# Shaping a minibinder against RipB

A phenylalanine in a loop, with leucine, proline and several charged residues for company, marks the site considered here on the NlpC/P60 domain of RipB, a peptidoglycan endopeptidase from Mycobacterium tuberculosis.

Target sequence: RQAVEYVIRRAGSQMGVPYSWGGGSLQGPSKGVDSGANTVGFDCSGLVRYAFAGVGVLIPRFSGDQYNAGRHVPPAEAKRGDLIFYGPGGGQHVTLYLGNGQMLEASGSAGKVTVSPVRKAGMTPFVTRIIEY

Starting minibinder, 87 residues: MRAIKLIQAESVSELKRKYEEFARENPELVKLSKEQAEKLSKDFKEFEENPYSGHYSVYDKRGGVLASLFWNPGDEAFEIDLWEPEQ

Modelled complex:
């Protein structure tokens, strides 16, 4: 449980950091690619990858691969630290579940790392649990 | 899912050379089927042709990622991440 709370704290430390397409390293925000080439920040999958790196857990760079990087859990059983995905195969977006209907995300629409209510539209059939507790 | 290795290089061709050396030296860790190895070989070729705008992945039969190729703009490096197959 402590590892998951550290993951959440590490991601939360980045609140307000700009969204950057292709942005994010294991050590922090970074320049992205294409439209993000001049913006230091995170894209959705880069943020969660950065957060899990803080506890020595490497997950794939791309959201669709992250969807399949852990155990698939029904959304009704989701716990803090589970990853919530959107789009076919999880390929469009990923967020970090905080509990109580809230998620932490690098949001392209908000332009930054922020906390949002969990959105149901477009959600994959499962959330993904990376760390078991 | 467990990471085997993260390899970086200043060019795609050097990345491929480093990967091939690692795979040759660690056959017990890098266990690709013939089809998976062929896909990775094609992915390296396409990656060299399109180094900054795409990503390439090789999957096991269950959809788990075995290898991912991408440009890492934060480290300013071409990267392959390698993963153990599920089960």
């Amino acid at each position: 449980r402590q590892a998951v709370e550290y993951v959440i704290r590490r991601a939360g430390s980045q609140m307000g950091v700009p969204y950057s397409w292709g942005g994010g390293s294991l050590q922090g925000p970074s320049k992205g690619v294409d439209s993000g080439a001049n913006t230091v920040g995170f894209d959705c999958s880069g943020l969660v990858r950065y957060a899990f790196a803080g506890v020595g857990v490497l997950i794939p760079r791309f959201s669709g691969d992250q969807y399949n990087a852990g155990r698939h859990v029904p959304p009704a059983e989701a716990k803090r630290g589970d990853l919530i995905f959107y789009g076919p195969g999880g390929g469009q977006h990923v967020t970090l579940y905080l509990g109580n209907g809230q998620m932490l995300e690098a949001s392209g629409s908000a332009g930054k790392v922020t906390v949002s209510p969990v959105r149901k539209a477009g959600m994959t059939p499962f959330v993904t649990r990376i760390i078991e507790y | 899912m467990r990471a085997i290795k993260l390899i970086q290089a200043e060019s795609v061709s050097e990345l491929k050379r480093k990967y091939e050396e690692f795979a040759r030296e660690n056959p017990e860790l890098v266990k690709l089927s013939k089809e998976q190895a062929e896909k990775l070989s094609k992915d390296f070729k396409e990656f060299e042709e399109n180094p900054y705008s795409g990503h390439y992945s090789v999957y096991d039969k269950r959809g788990g990622v075995l290898a991912s190729l991408f440009w890492n703009p934060g480290d300013e490096a071409f990267e392959i991440d390698l993963w153990e197959p599920e089960q």

All structures were computer models, and every effect on binding was predicted from them rather than measured. Each step mutated the baseline, meaning the best design so far, and was compared with it. All mutations were in the binder.

## 1. Gly63→Tyr/Phe70→Trp

Gly63→Tyr/Phe70→Trp was predicted to be neutral. The pair put an aromatic ring on a flexible loop and enlarged another in the third strand. Larger rings can bury more surface, but the starting design had no reliable placement on RipB, and neither did the mutant. The baseline stayed unchanged.

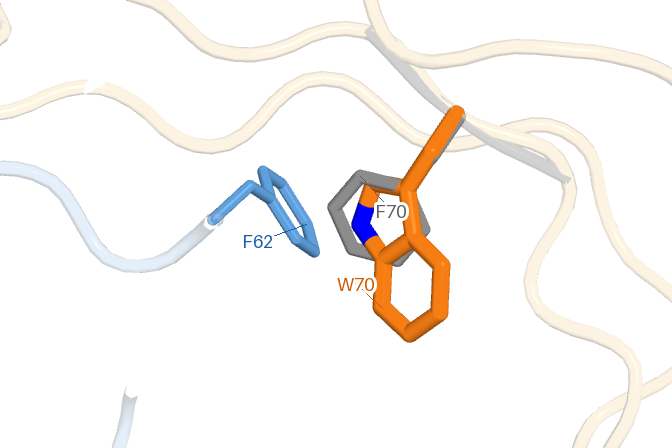
Phe70→Trp with target Phe62, the old binder laid onto the new pose; old side chains are gray, new ones orange and target residues blue. The close-ups each come from a single predicted structure, whose polar contacts are dashed; only those that persist from model to model count as bonds in the text.

## 2. His55→Leu

The prediction for His55→Leu was also neutral. A polar ring in a binder loop became a branched hydrocarbon, yet the binder still found no convincing position on the target. With both designs equally poor, the tie said little about what this position preferred. Leucine was not kept.

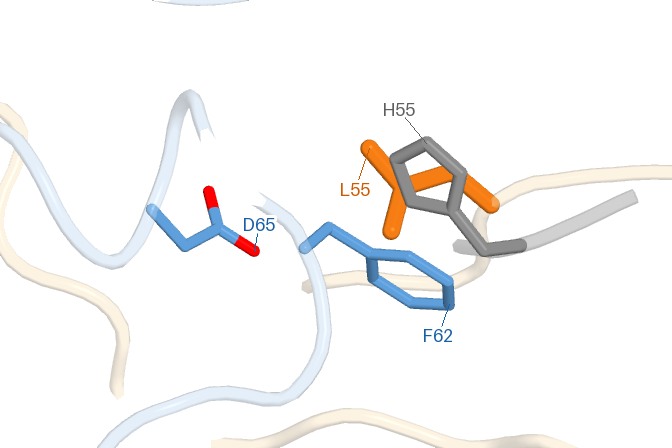
His55→Leu, shown with target Phe62 and Asp65.

## 3. Val65→Arg/Pro73→Ser

Val65→Arg/Pro73→Ser made no predicted difference. Both mutations lay in loops, one adding a long, positively charged side chain and the other freeing the backbone from proline's constraint. No dependable interface emerged, so the starting design remained the baseline.

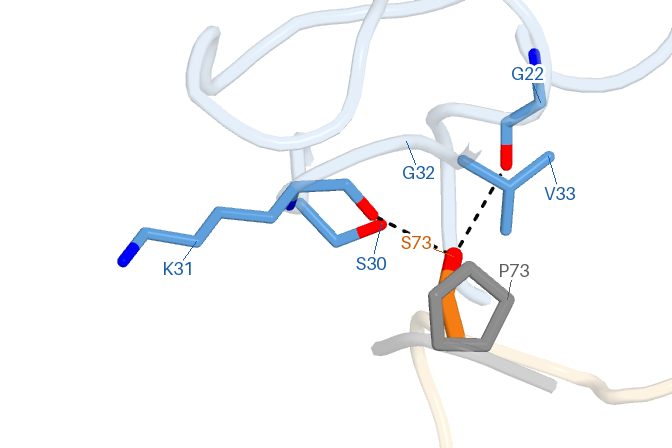
Pro73→Ser with target Gly22, Ser30, Lys31, Gly32 and Val33.

## 4. Glu49→Lys

Glu49→Lys, a charge reversal in the binder's second helix, was predicted to be beneficial. The binder now settled into a defined position on RipB, although Lys49 itself made no consistent contact with the target.

The mutated residue's contacts therefore did not explain the gain. An indirect effect, perhaps through overall charge or the binder's own fold, was possible. Lys49 was carried forward.

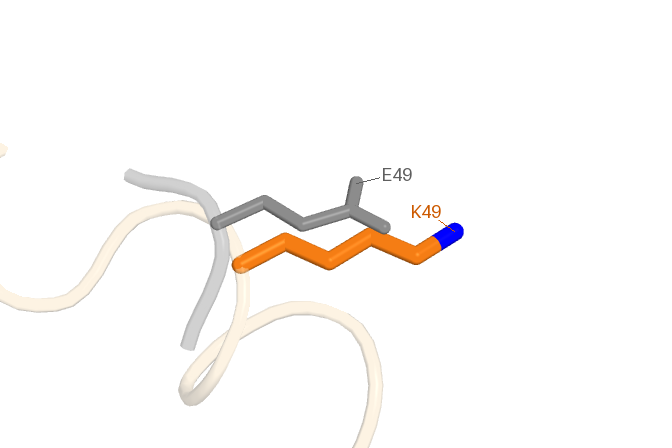
Glu49→Lys, with no target residue near enough to draw.

## 5. Asp81→Glu

Asp81→Glu was predicted to be deleterious. In the baseline, Asp81 on the fourth strand formed a salt bridge with target Arg49 and rested against target Leu58. With glutamate, the binder lost its reliable placement.

Glutamate carries the same charge on a side chain one methylene longer, which suggested that reach and geometry mattered here as well as charge. Asp81 was retained.

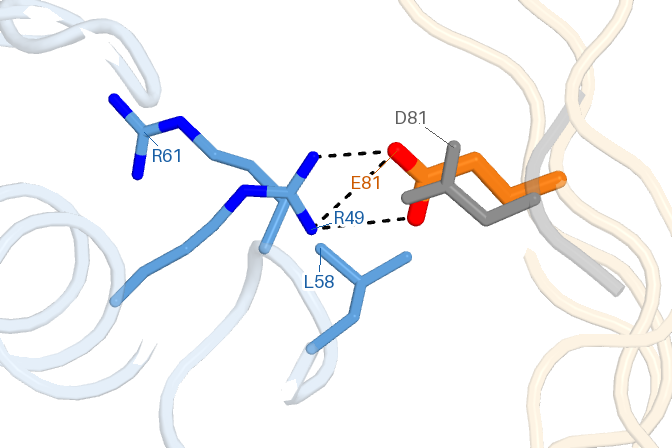
Asp81→Glu with target Arg49, Leu58 and Arg61.

## 6. His55→Tyr

His55→Tyr came out roughly neutral in the prediction. Histidine had lain against target Phe62. Tyrosine preserved that contact and also reached target Asp65, both touching it and forming a hydrogen bond. Elsewhere, however, binder Val65 lost its packing against target Pro60.

The gain and loss may have offset each other, a reminder to judge a new hydrogen bond alongside the rest of the interface. The baseline kept His55.

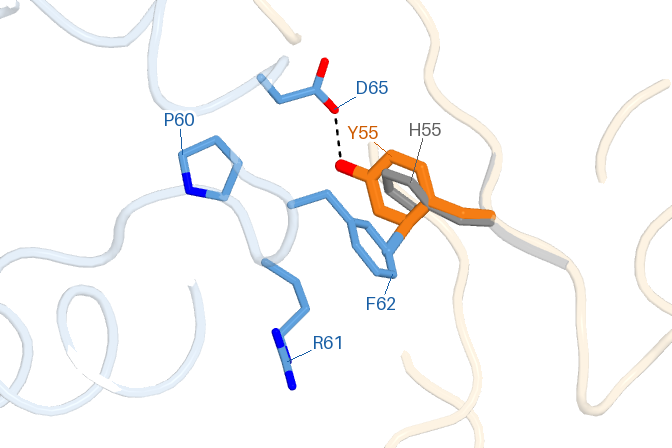
His55→Tyr with target Pro60, Arg61, Phe62 and Asp65.

## 7. Lys16→Arg

Lys16→Arg was predicted to be essentially neutral. This exchange in the first helix preserved the positive charge, and neither side chain engaged RipB consistently. Binder Val65 picked up a contact with target Asp65, but without appreciable benefit, and the mutation was not adopted.

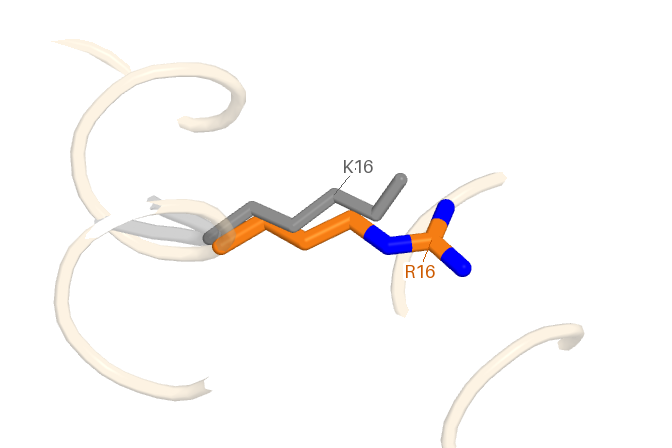
Lys16→Arg, with no target residue within drawing distance.

## 8. His55→Met

For His55→Met, the predicted effect was strongly deleterious. Where histidine had met the ring of target Phe62, methionine left the whole complex without a well-defined arrangement.

Methionine is hydrophobic but flexible, and it has no flat face. Since tyrosine had been tolerated, a plausible inference was that this loop position favored a ring, possibly one bearing a polar group. His55 stayed.

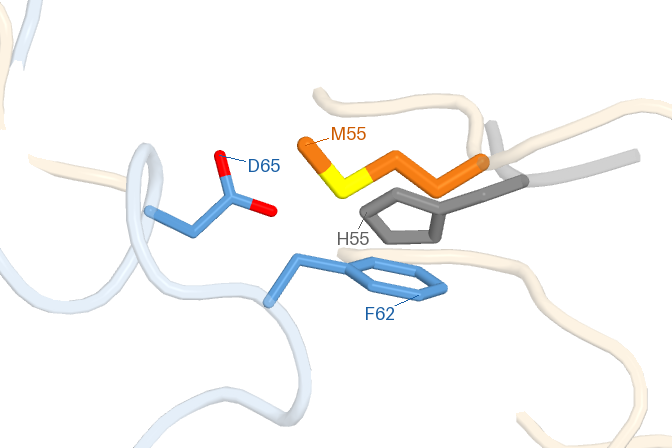
His55→Met with target Phe62 and Asp65.

## 9. Val65→Ala/Glu86→Ser

Val65→Ala/Glu86→Ser was predicted to be strongly beneficial. Binder Val65 had pressed against target Pro60, whereas the smaller alanine only grazed it. Position 86, in the binder's C-terminal tail, had no persistent target contact as either glutamate or serine.

The design thus improved while a direct contact diminished. Trimming the loop side chain may have let neighboring residues sit better, or removing a negative charge may have helped indirectly. Neither mutation was tested alone, so neither could take the credit. Both entered the baseline.

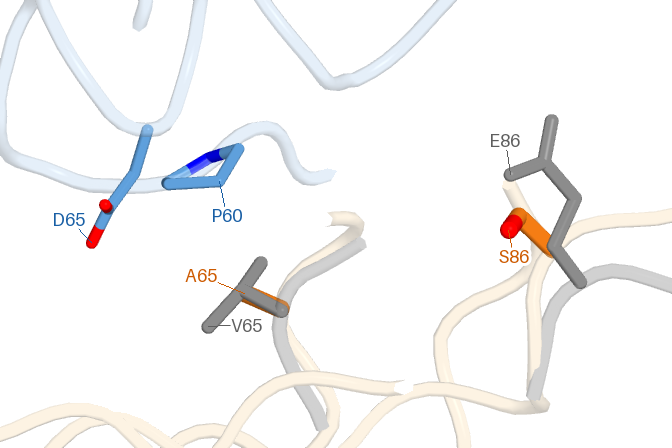
Val65→Ala/Glu86→Ser with target Pro60 and Asp65.

## 10. Lys18→Glu

A beneficial effect was predicted for Lys18→Glu. This position in the first helix made no lasting contact with RipB before or after, so the contacts offered no explanation.

The charge reversal ran opposite to that in step 4, which argued against a simple rule that a more positive binder was better. Local interactions within the binder might have mattered instead. Glu18 was carried forward.

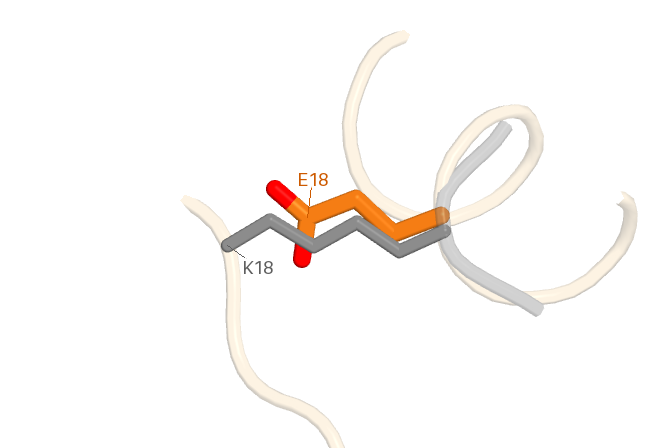
Lys18→Glu, with no target residue close enough to appear.

## 11. Leu6→Asp/Ser57→Asn

Leu6→Asp/Ser57→Asn was predicted to be severely deleterious. Leu6, on the first strand, had made a hydrophobic contact with target Leu58, while Ser57, on the second, had hydrogen-bonded to target Asp65. The double mutant could not be placed reliably.

Burying a carboxylate against leucine is generally costly, and the longer asparagine may have missed serine's hydrogen-bond geometry. Either or both could have been responsible, and the pair was discarded.

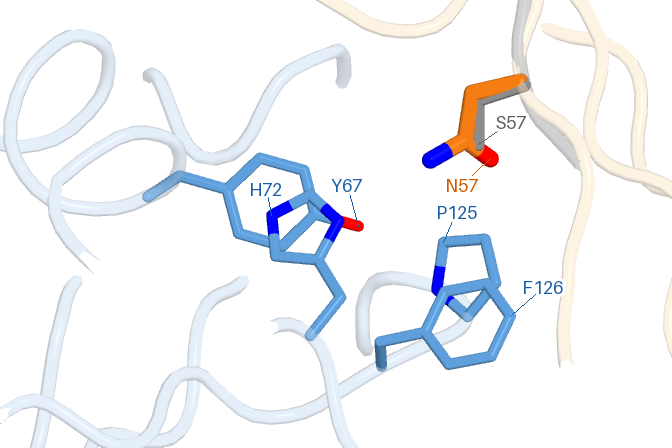
Ser57→Asn, the old binder laid onto the new pose, with target Tyr67, His72, Pro125 and Phe126.

## 12. Gly63→Tyr

On its own, Gly63→Tyr was strongly deleterious in the prediction. The loop glycine had only brushed target Asn68, and with tyrosine the binding arrangement became uncertain. There may have been no room for a ring, or the loop may have needed backbone angles that glycine adopts most easily.

The same mutation had been part of a neutral pair in step 1, but that baseline had no defined interface to lose. Gly63 was retained.

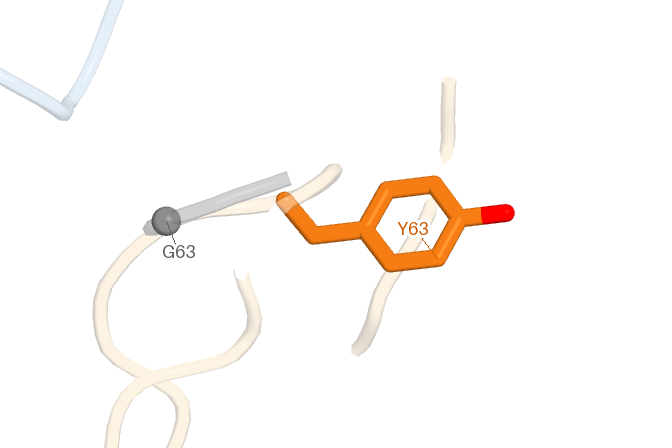
Gly63→Tyr, the old binder laid onto the new pose, with no target residue near enough to show.

## 13. His55→Ile

His55→Ile was predicted to be highly deleterious. Replacing the ring that lay against target Phe62 with a β-branched aliphatic side chain left no trustworthy placement.

This echoed methionine and supported the inference that hydrophobicity alone was insufficient here. Leucine's tie in step 2 was no counterexample, because it too came before an interface had formed. Histidine again remained.

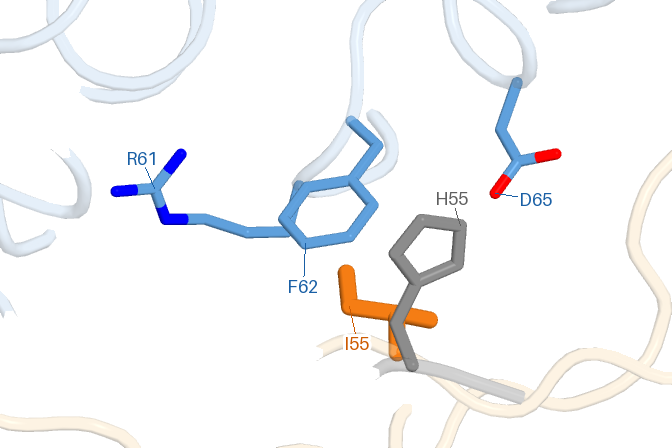
His55→Ile with target Arg61, Phe62 and Asp65.

## 14. Asp81→Phe/Trp83→Phe

A large deleterious effect was predicted for Asp81→Phe/Trp83→Phe. Both original residues on the fourth strand had touched target Leu58. Asp81 also paired with target Arg49, while Trp83 lay against target Pro60 and hydrogen-bonded to the backbone of target Leu58. The mutant had no settled position on RipB.

Phenylalanine offers neither aspartate's charge nor tryptophan's indole NH, so lost polar interactions were a plausible cause, although the two mutations' effects could not be separated. Neither was kept.

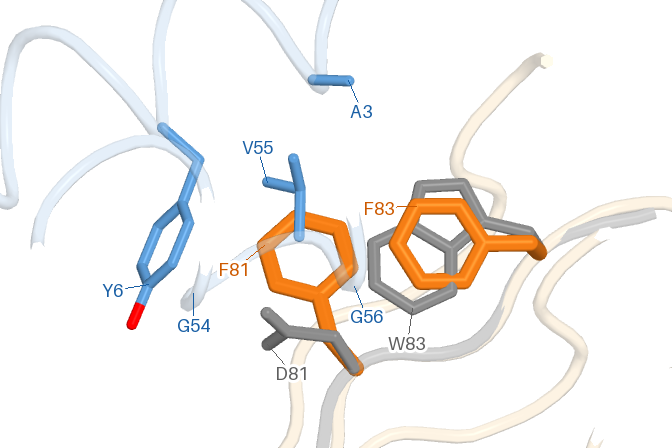
Asp81→Phe/Trp83→Phe, the old binder laid onto the new pose, with target Ala3, Tyr6, Gly54, Val55 and Gly56.

## The resulting design and what RipB favored

The best design was the baseline reached in step 10, carrying Lys18→Glu/Glu49→Lys/Val65→Ala/Glu86→Ser. It was predicted to be far better than the start, with moderate confidence in its modelled interface.

Final sequence: MRAIKLIQAESVSELKREYEEFARENPELVKLSKEQAEKLSKDFKEFEKNPYSGHYSVYDKRGGALASLFWNPGDEAFEIDLWEPSQ

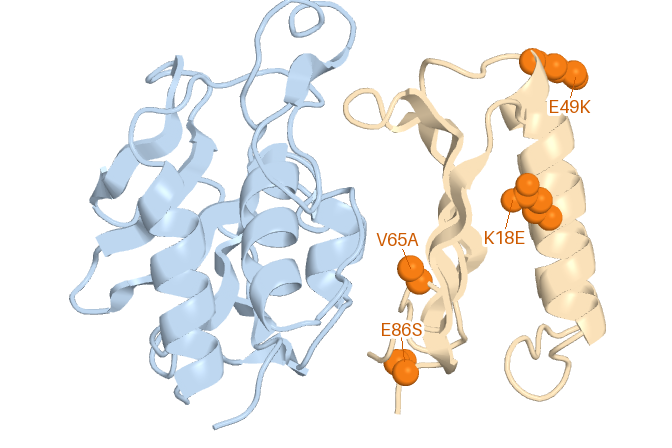
The whole final complex, with the target pale blue, the binder pale orange and side chains that differ from the start as orange spheres.

The predictions favored a binder that covered the target loop from Leu58 to Phe62 with hydrophobic and aromatic side chains. Binder Ala3, Leu6 and Trp83 met target Leu58, and binder Met1 and Trp83 met target Pro60, with the tryptophan also supplying a hydrogen bond to the target backbone. The rings of binder His55 and Phe70 lay against target Phe62.

Polar partners accompanied this packing. Binder Glu79 and Asp81 paired with target Arg49, and binder Glu76 with target Lys31, near where binder Pro73 touched target Gly32 and Val33. The hydroxyl-bearing Ser57 and Tyr59 of the binder hydrogen-bonded to target Asp65. Many of these positions were never varied alone, so their roles rested mainly on the model.

Overall, the predictions favored histidine or tyrosine at binder position 55, glycine at 63 and the short aspartate at 81, supported by Lys49, Glu18 and the Ala65/Ser86 pair despite their little or no direct contact. They disfavored methionine or isoleucine at 55, a bulky ring at 63, a longer acid at 81, and the paired replacements of Leu6 and Ser57 or of Asp81 and Trp83.